Target, an O-methyltransferase family protein from Ureaplasma diversum: MIKNQLLNQQLELAKSKSEADSIPKLRDSSAQYIANMINSKQYQSYLEIGTAYGFSCLYMATFCSSLKVIYSLEKDLEKHLVAKSFCDQFDWIKLINISCFDYRSEYKFDVILVDGPKSKQIDLVDQYLNYLNRDGLMIIDNIYLKKISSLTKLTKNQQKLLNANQALVDYLKTNIAINVEFVDLDDGLALITFK

Starting binder: MTAEEALERVSDIIDEEDLDEDEYDFFMELTFAHTDKIYDLQTGKSEDEEEIRARLRRGRRFVEKLDDDDLHEFIHKNREEVEELLEALE

Modelled complex:
């Protein structure tokens, strides 16, 4: 069985298992957009925060032939083990069961997909910019909280979440080391590059 | 209880209680599900109905899989209220 057929089989299994277990995954249209950017730049290394069941890392492995290595971090052991069942046969896909706040990399990456609680995403961006290659791309999924900001009445917690997300957006716009572009696709993507 | 009352109670729990990481994530899932639901009602849209149901299913499965490991002290001690919150938000 050829390598792309094996990857596609595992990708479909990861997708089906995620849907069956209601595990969040990157939307197909966002995954495709990211893969197109990787291919257009011929990026070779990819790091993601939040493996879940492995959908997004398998997606990039399947559709981005330029990638030589994929790292994916997952703090939840159960999710990590499910993802391993799909990914372990591919030796360039490195799944690590670790909190993204504890991870320390010896390597830099061309692409970094950042996820995590909104209240902590500024810290994650600061930390993971240290792992981004000069010509690399950092991506934040779900950068818009359009639904919360549109409500006429907010709970205390909803207001805290909106405030944290606005602080992140402001941080990205005012950070002198980076350029940011916002893409109105799905729940919003922030595209971050070094100046 | 009403969905609005449940959402306010979830907000108070997040603010006031000493939740472990998994419990915090659980109550945040409820917050996002109800945010989406209120938004859809206010705008006349129903674009995220499946995502709302998926978040609530994840929360229900989490509660159903709790064991005696004492890592989830608030939810263990308040199981009946947590079930009421899920029912009101579903």
């Amino acid at each position: 069985m050829i390598k792309n057929q094996l990857l596609n089989q595992q990708l479909e299994l990861a997708k089906s298992k995620s849907e069956a277990d209601s595990i969040p995954k990157l939307r197909d249209s966002s995954a495709q957009y990211i893969a197109n950017m990787i291919n257009s730049k011929q990026y070779q290394s990819y790091l993601e925060i939040g493996t879940a069941y492995g959908f997004s890392c398998l997606y990039m492995a399947t559709f981005c032939s330029s990638l030589k290595v994929i790292y994916s971090l997952e703090k939840d052991l159960e999710k990590h083990l499910v993802a391993k069942s799909f990914c372990d046969q591919f030796d360039w896909i490195k799944l690590i069961n670790i909190s993204c706040f504890d991870y320390r990399s010896e390597y830099k990456f061309d692409v970094i997909l950042v996820d995590g609680p909104k209240s902590k995403q500024i810290d994650l961006v600061d930390q993971y910019l240290n792992y981004l290659n000069r010509d690399g791309l950092m991506i934040i999924d779900n950068i818009y909280l359009k639904k919360i900001s549109s409500l006429t009445k907010l709970t205390k917690n909803q207001q805290k979440l909106l405030n944290a997300n606005q602080a992140l957006v402001d941080y990205l716009k005012t950070n002198i080391a980076i350029n940011v572009e916002f893409v109105d696709l799905d729940d919003g993507l922030a595209l971050i590059t070094f100046k | 209880m009403t969905a609005e009352e449940a959402l306010e109670r979830v907000s108070d729990i997040i603010d006031e209680e000493d939740l472990d990481e998994d419990e915090y994530d659980f109550f945040m899932e409820l917050t996002f599900a109800h945010t989406d639901k209120i938004y859809d009602l206010q705008t006349g849209k129903s674009e995220d109905e499946e995502e709302i149901r998926a978040r609530l299913r994840r929360g229900r499965r989490f509660v159903e899989k709790l064991d005696d490991d004492d890592l989830h002290e608030f939810i263990h001690k308040n199981r009946e209220e947590v079930e009421e919150l899920l029912e009101a938000l579903e």

All structures and effects on binding below are a prediction model's estimates, and none was measured.

## Variant 1: M28->Q, R57->K

M28->Q with R57->K left a binder predicted to be stronger than the starting design. On binder helix 2, M28 had rested against target L161. Q28 instead hydrogen-bonded to target N157, as did binder T31, suggesting that a polar amide suited this spot. On helix 3, K57 only grazed target A20 and D21, giving up the arginine's hydrogen bond to target S22. Neither substitution could be credited alone, and both were carried forward as the template, the best design so far.

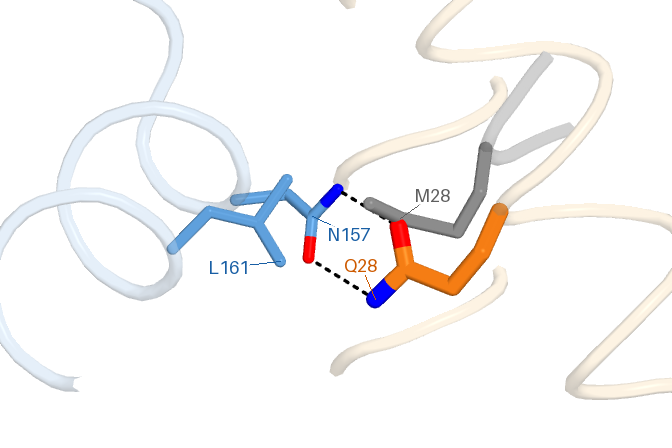
M28->Q beside target N157 and L161, with the old side chain gray, the new one orange and target residues blue. In every panel, a dashed line is a polar contact in that particular model; the text follows the consensus of the predictions, so the two can differ.

## Variant 2: Q42->E

Predicted affinity with Q42->E improved over the template. This helix 2 position only brushed target L151 and T152 before and after, so its own contacts did not explain the gain. The added negative charge may have suited that lysine-rich stretch of the target. Elsewhere, binder D48 regained a salt bridge to target K147. E42 joined the template.

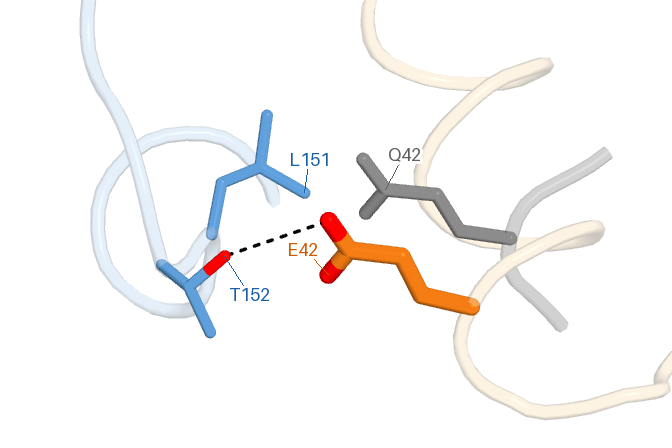
Q42->E beside target L151 and T152.

## Variant 3: Q28->I, E42->M

Against the template, Q28->I with E42->M lost heavily on predicted binding. The variant could not be placed on the target with confidence, so its contacts were unknown. Isoleucine could not offer Q28's hydrogen bond to target N157, and methionine removed the charge near target L151 and T152. Either loss might have mattered, and the template was kept.

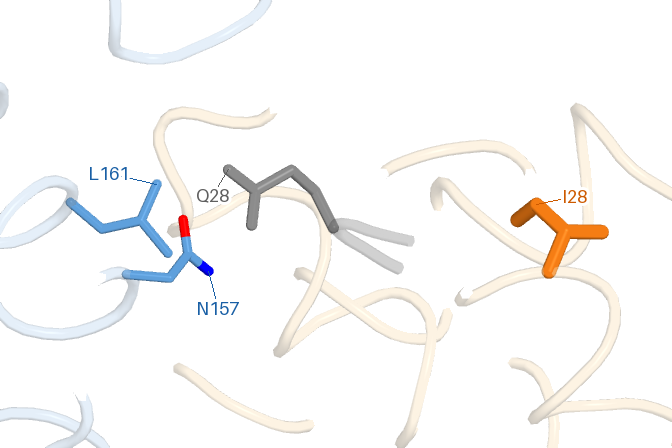
Q28->I near target N157 and L161, with the variant laid onto the template's pose.

## Variant 4: L7->A, H76->K

L7->A with H76->K counted as an upgrade to modelled binding. On helix 1, L7 had lain against target T155 and Q158, whereas A7 scarcely reached T155. Position 76, on helix 4, made no lasting target contact in either form. Meanwhile, binder T35 and E42 settled against target L151, and E42 gained a hydrogen bond to the backbone of target T152. A smaller residue 7 may have let helix 2 seat more closely. Both substitutions entered the template.

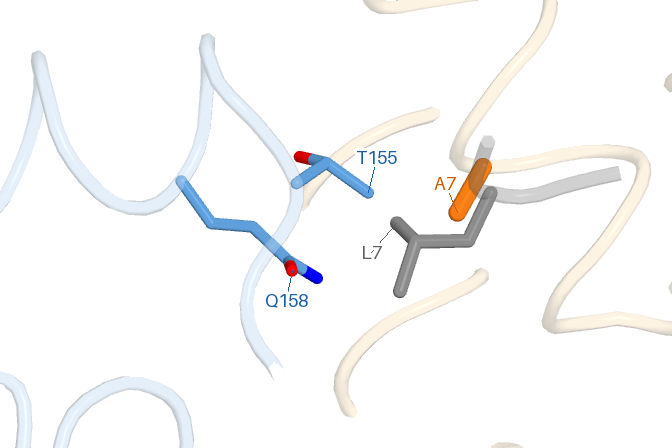
L7->A beside target T155 and Q158.

## Variant 5: K57->S, R61->I

Had K57->S and R61->I been adopted, the binder would have fallen far below the template in predicted affinity. K57 had hydrogen-bonded to the backbone of target A20 and leaned on S22. R61 had formed salt bridges with target D21 and E78 and bonded to the D21 backbone. Neither replacement held a contact, suggesting that helix 3 needed long, basic side chains to reach this acidic patch.

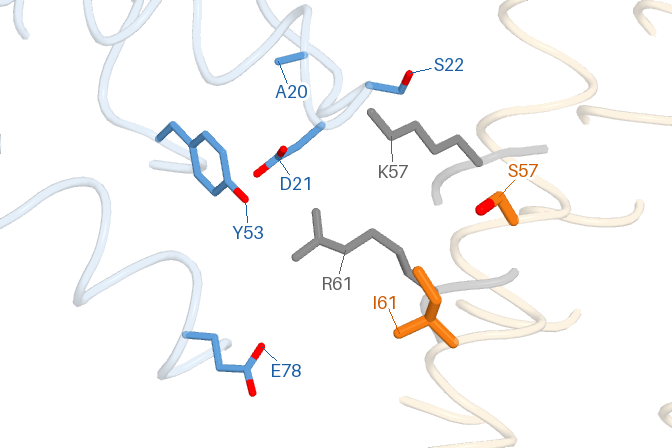
R61->I and K57->S near target A20, D21, S22, Y53 and E78.

## Variant 6: Q28->T

Computed binding, given Q28->T, dropped. The hydrogen bond to target N157 disappeared, and T28 found no stable partner. Threonine is polar but shorter than glutamine, so reach probably mattered as well as polarity. Q28 stayed.

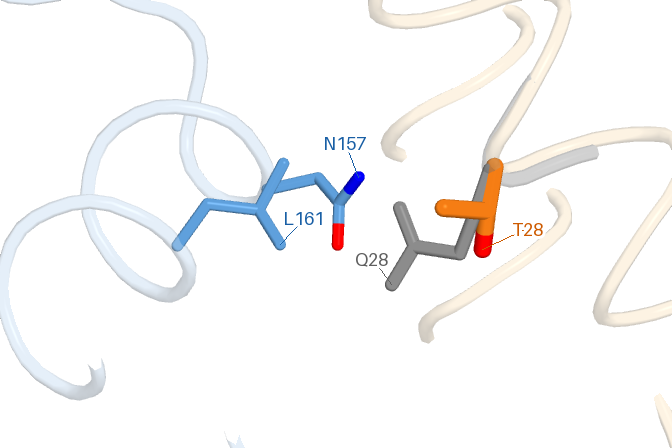
Q28->T beside target N157 and L161.

## Variant 7: A7->L

A7->L left the binder weaker in prediction. Alanine had grazed target T155; the restored leucine only grazed N157. Binder T35 came away from target L151, and binder K57 from target S22. Because K76 remained, this reversion isolated the benefit of alanine, perhaps as room for neighbouring residues to settle. A7 was retained.

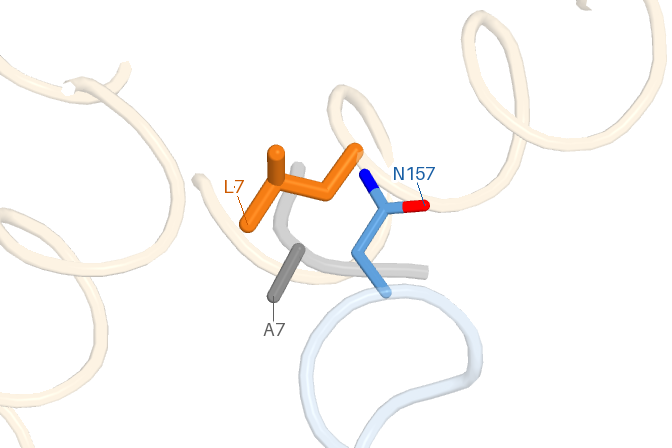
A7->L beside target N157, with the old binder laid onto the new pose.

## Variant 8: S11->D, E42->H

Predicted affinity with S11->D and E42->H declined sharply from the template. On helix 1, D11 kept serine's hydrogen bonds to the backbone of target K156 and N157 and added packing along T155 to N157. H42 lost the glutamate's packing against target L151 and T152, along with its hydrogen bonds to T152. The contacts pointed toward position 42, although a cost from charged D11 could not be excluded. Neither was kept.

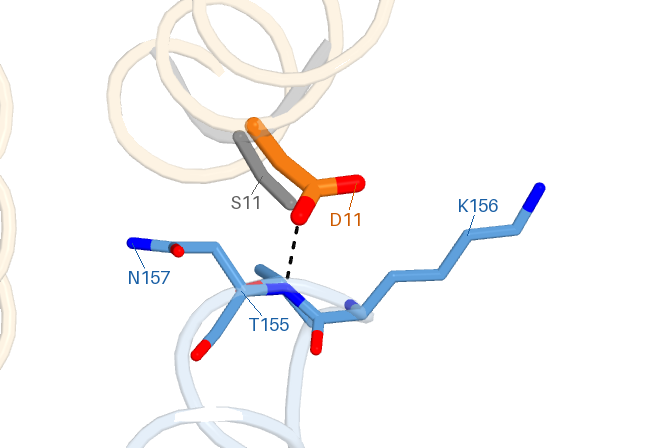
S11->D beside target T155, K156 and N157.

## Variant 9: E21->Y, R61->K

Against the template, E21->Y with R61->K was predicted to lose by a wide margin. On helix 2, Y21 lay against target K75 but could not replace the glutamate's salt bridge. K61 kept a positive charge yet held neither target D21 nor E78, possibly because it lacked arginine's broad, hydrogen-bonding guanidinium group. The two effects were not separable, and both substitutions were dropped.

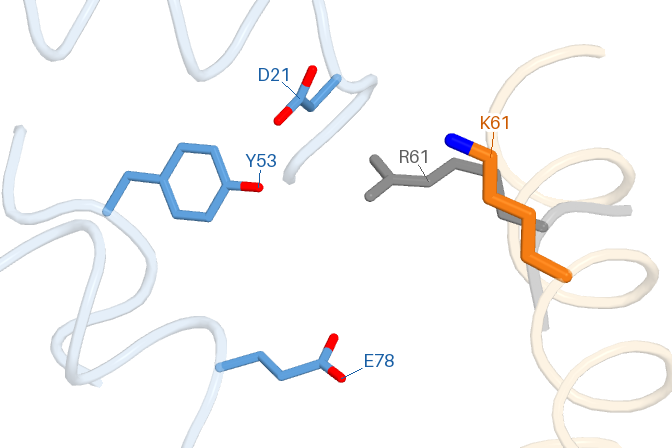
R61->K near target D21, Y53 and E78.

## Variant 10: E8->L, R58->E

E8->L with R58->E amounted to a downgrade in expected binding. E8 had rested on target T155, which L8 hardly reached. R58 had lain along target S22 and P24 and hydrogen-bonded to the S22 backbone. E58 exchanged these contacts for a salt bridge with target K79, apparently too little to offset the combined losses. The template stood.

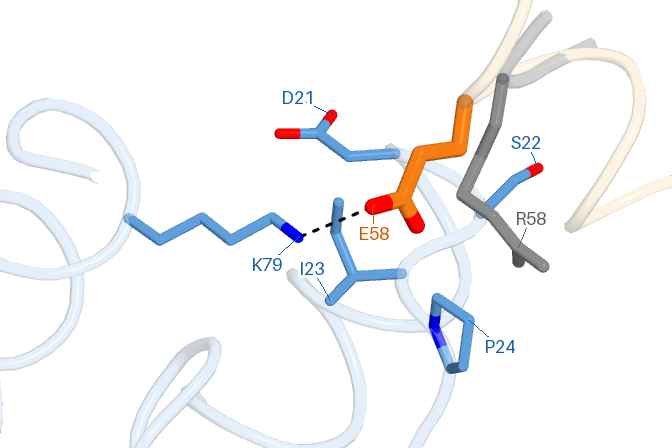
R58->E near target D21, S22, I23, P24 and K79.

## Variant 11: F32->H, E42->D

When F32->H and E42->D were applied, the template remained by far the better predicted binder. On helix 2, F32 had covered target I148, while the more polar histidine only skimmed I148 and L161. D42 kept the negative charge but lost the hydrogen bonds to target T152 and most contact with L151. Either change could have loosened this helix.

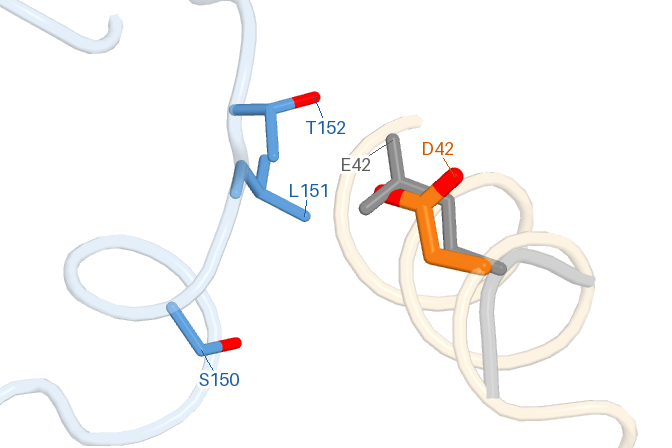
E42->D beside target S150, L151 and T152.

## Variant 12: A54->L

Modelled binding, given A54->L, fell. On helix 3, leucine pressed against target S22, which alanine had only brushed. However, binder K57 lost its hydrogen bond to the backbone of target A20, and binder T35 left target L151. The extra bulk may have shifted the binder, adding a local contact at the expense of others. A54 stayed.

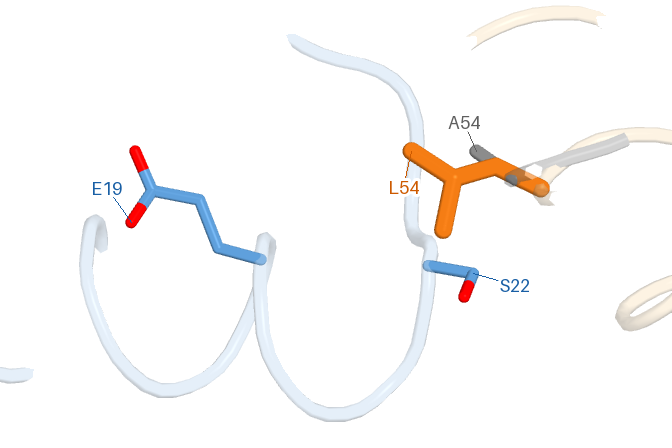
A54->L beside target E19 and S22.

## Variant 13: F32->Q, K65->M

F32->Q with K65->M left a binder expected to be weaker than the template. Q32 made only glancing contact with target I148, a hydrophobic side chain probably better matched by a phenyl ring. On helix 3, uncharged M65 lost the lysine's salt bridge to target E78. The share of each was unresolved, and neither was carried forward.

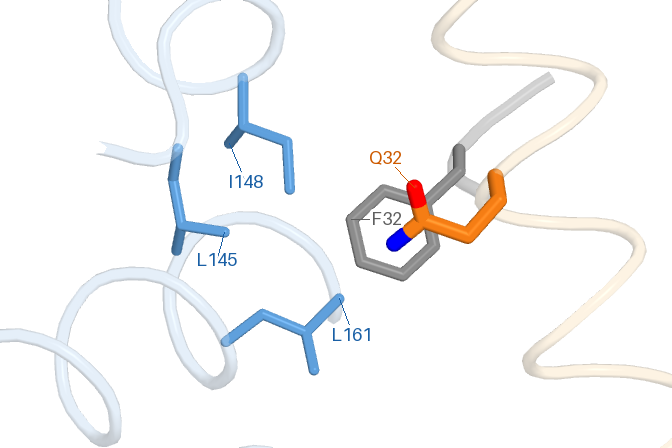
F32->Q near target L145, I148 and L161.

## Variant 14: E21->F, K65->V

Computed affinity with E21->F and K65->V declined steeply. F21 traded the salt bridge with target K75 for packing against K75 and F101, and V65 lost the bridge to target E78. Added nonpolar contact seemed a poor replacement for these charge pairs. The template was unchanged.

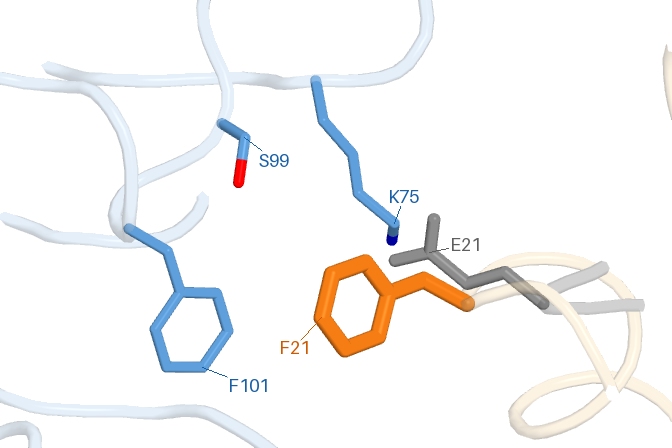
E21->F near target K75, S99 and F101.

## Variant 15: I38->N, Y39->F

Against the template, I38->N with Y39->F lost badly on predicted binding. On helix 2, residue 38 still met target L151, and residue 39 still met target K147 and S150, so local contacts did not explain the large drop. Asparagine may have been a poorer partner for leucine, or the tyrosine hydroxyl may have mattered. Both substitutions were discarded.

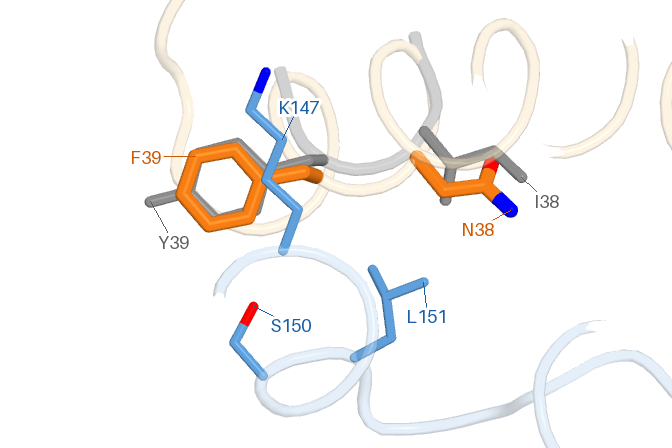
Y39->F and I38->N beside target K147, S150 and L151.

## Variant 16: E42->D

E42->D alone was a large downgrade to modelled binding. Aspartate, one methylene shorter, lost the hydrogen bonds to the side chain and backbone of target T152 and scarcely reached L151. With charge unchanged, length appeared decisive. This substitution could therefore have accounted for much of the drop in variant 11, leaving the cost of F32->H uncertain. E42 stayed.

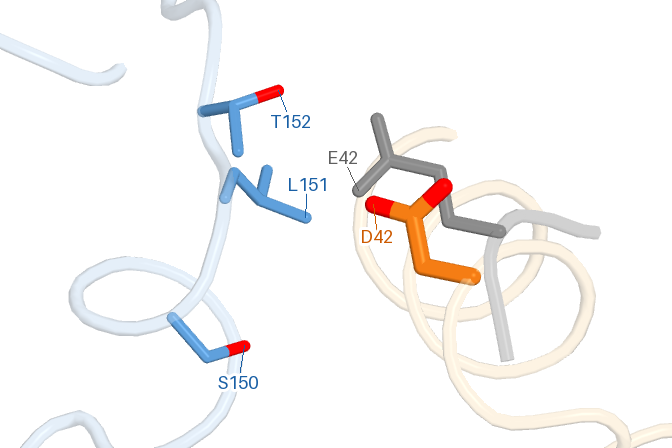
E42->D near target S150, L151 and T152.

## What the predictions favored

The best design was variant 4, which carried L7->A, M28->Q, Q42->E, R57->K and H76->K and was predicted to bind far better than the start.

Its sequence: MTAEEAAERVSDIIDEEDLDEDEYDFFQELTFAHTDKIYDLETGKSEDEEEIRARLKRGRRFVEKLDDDDLHEFIKKNREEVEELLEALE

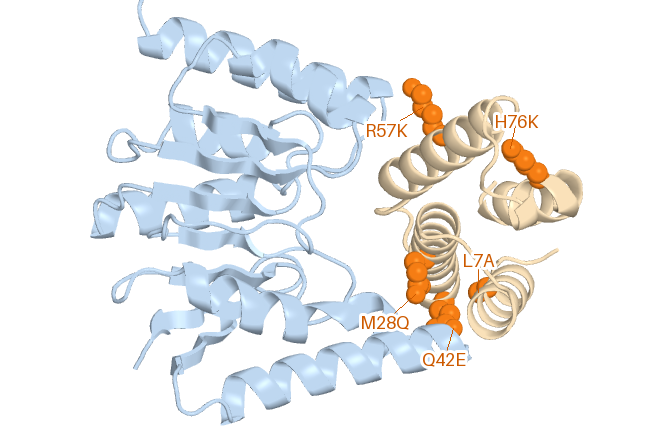
The final complex, with the target pale blue, the binder pale orange and side chains that differ from the start as orange spheres.

Along the target's K147 to L161 stretch, the predictions favored polar side chains with enough reach: glutamate at binder position 42 for target T152, and glutamine at 28 for target N157. They also favored alanine over leucine at binder positions 7 and 54. Single substitutions supported each of these preferences.

Paired substitutions gave less certain support to hydrophobic binder F32 and I38 against target I148 and L151, and to binder Y39 beside target K147. They likewise favored acidic binder E21 opposite target K75, and basic binder K57, R58, R61 and K65 facing target A20 to P24 and E78.

The predictions argued against shortening hydrogen-bonding side chains, exchanging salt bridges for hydrophobic residues, and adding bulk where alanine sat close to the target.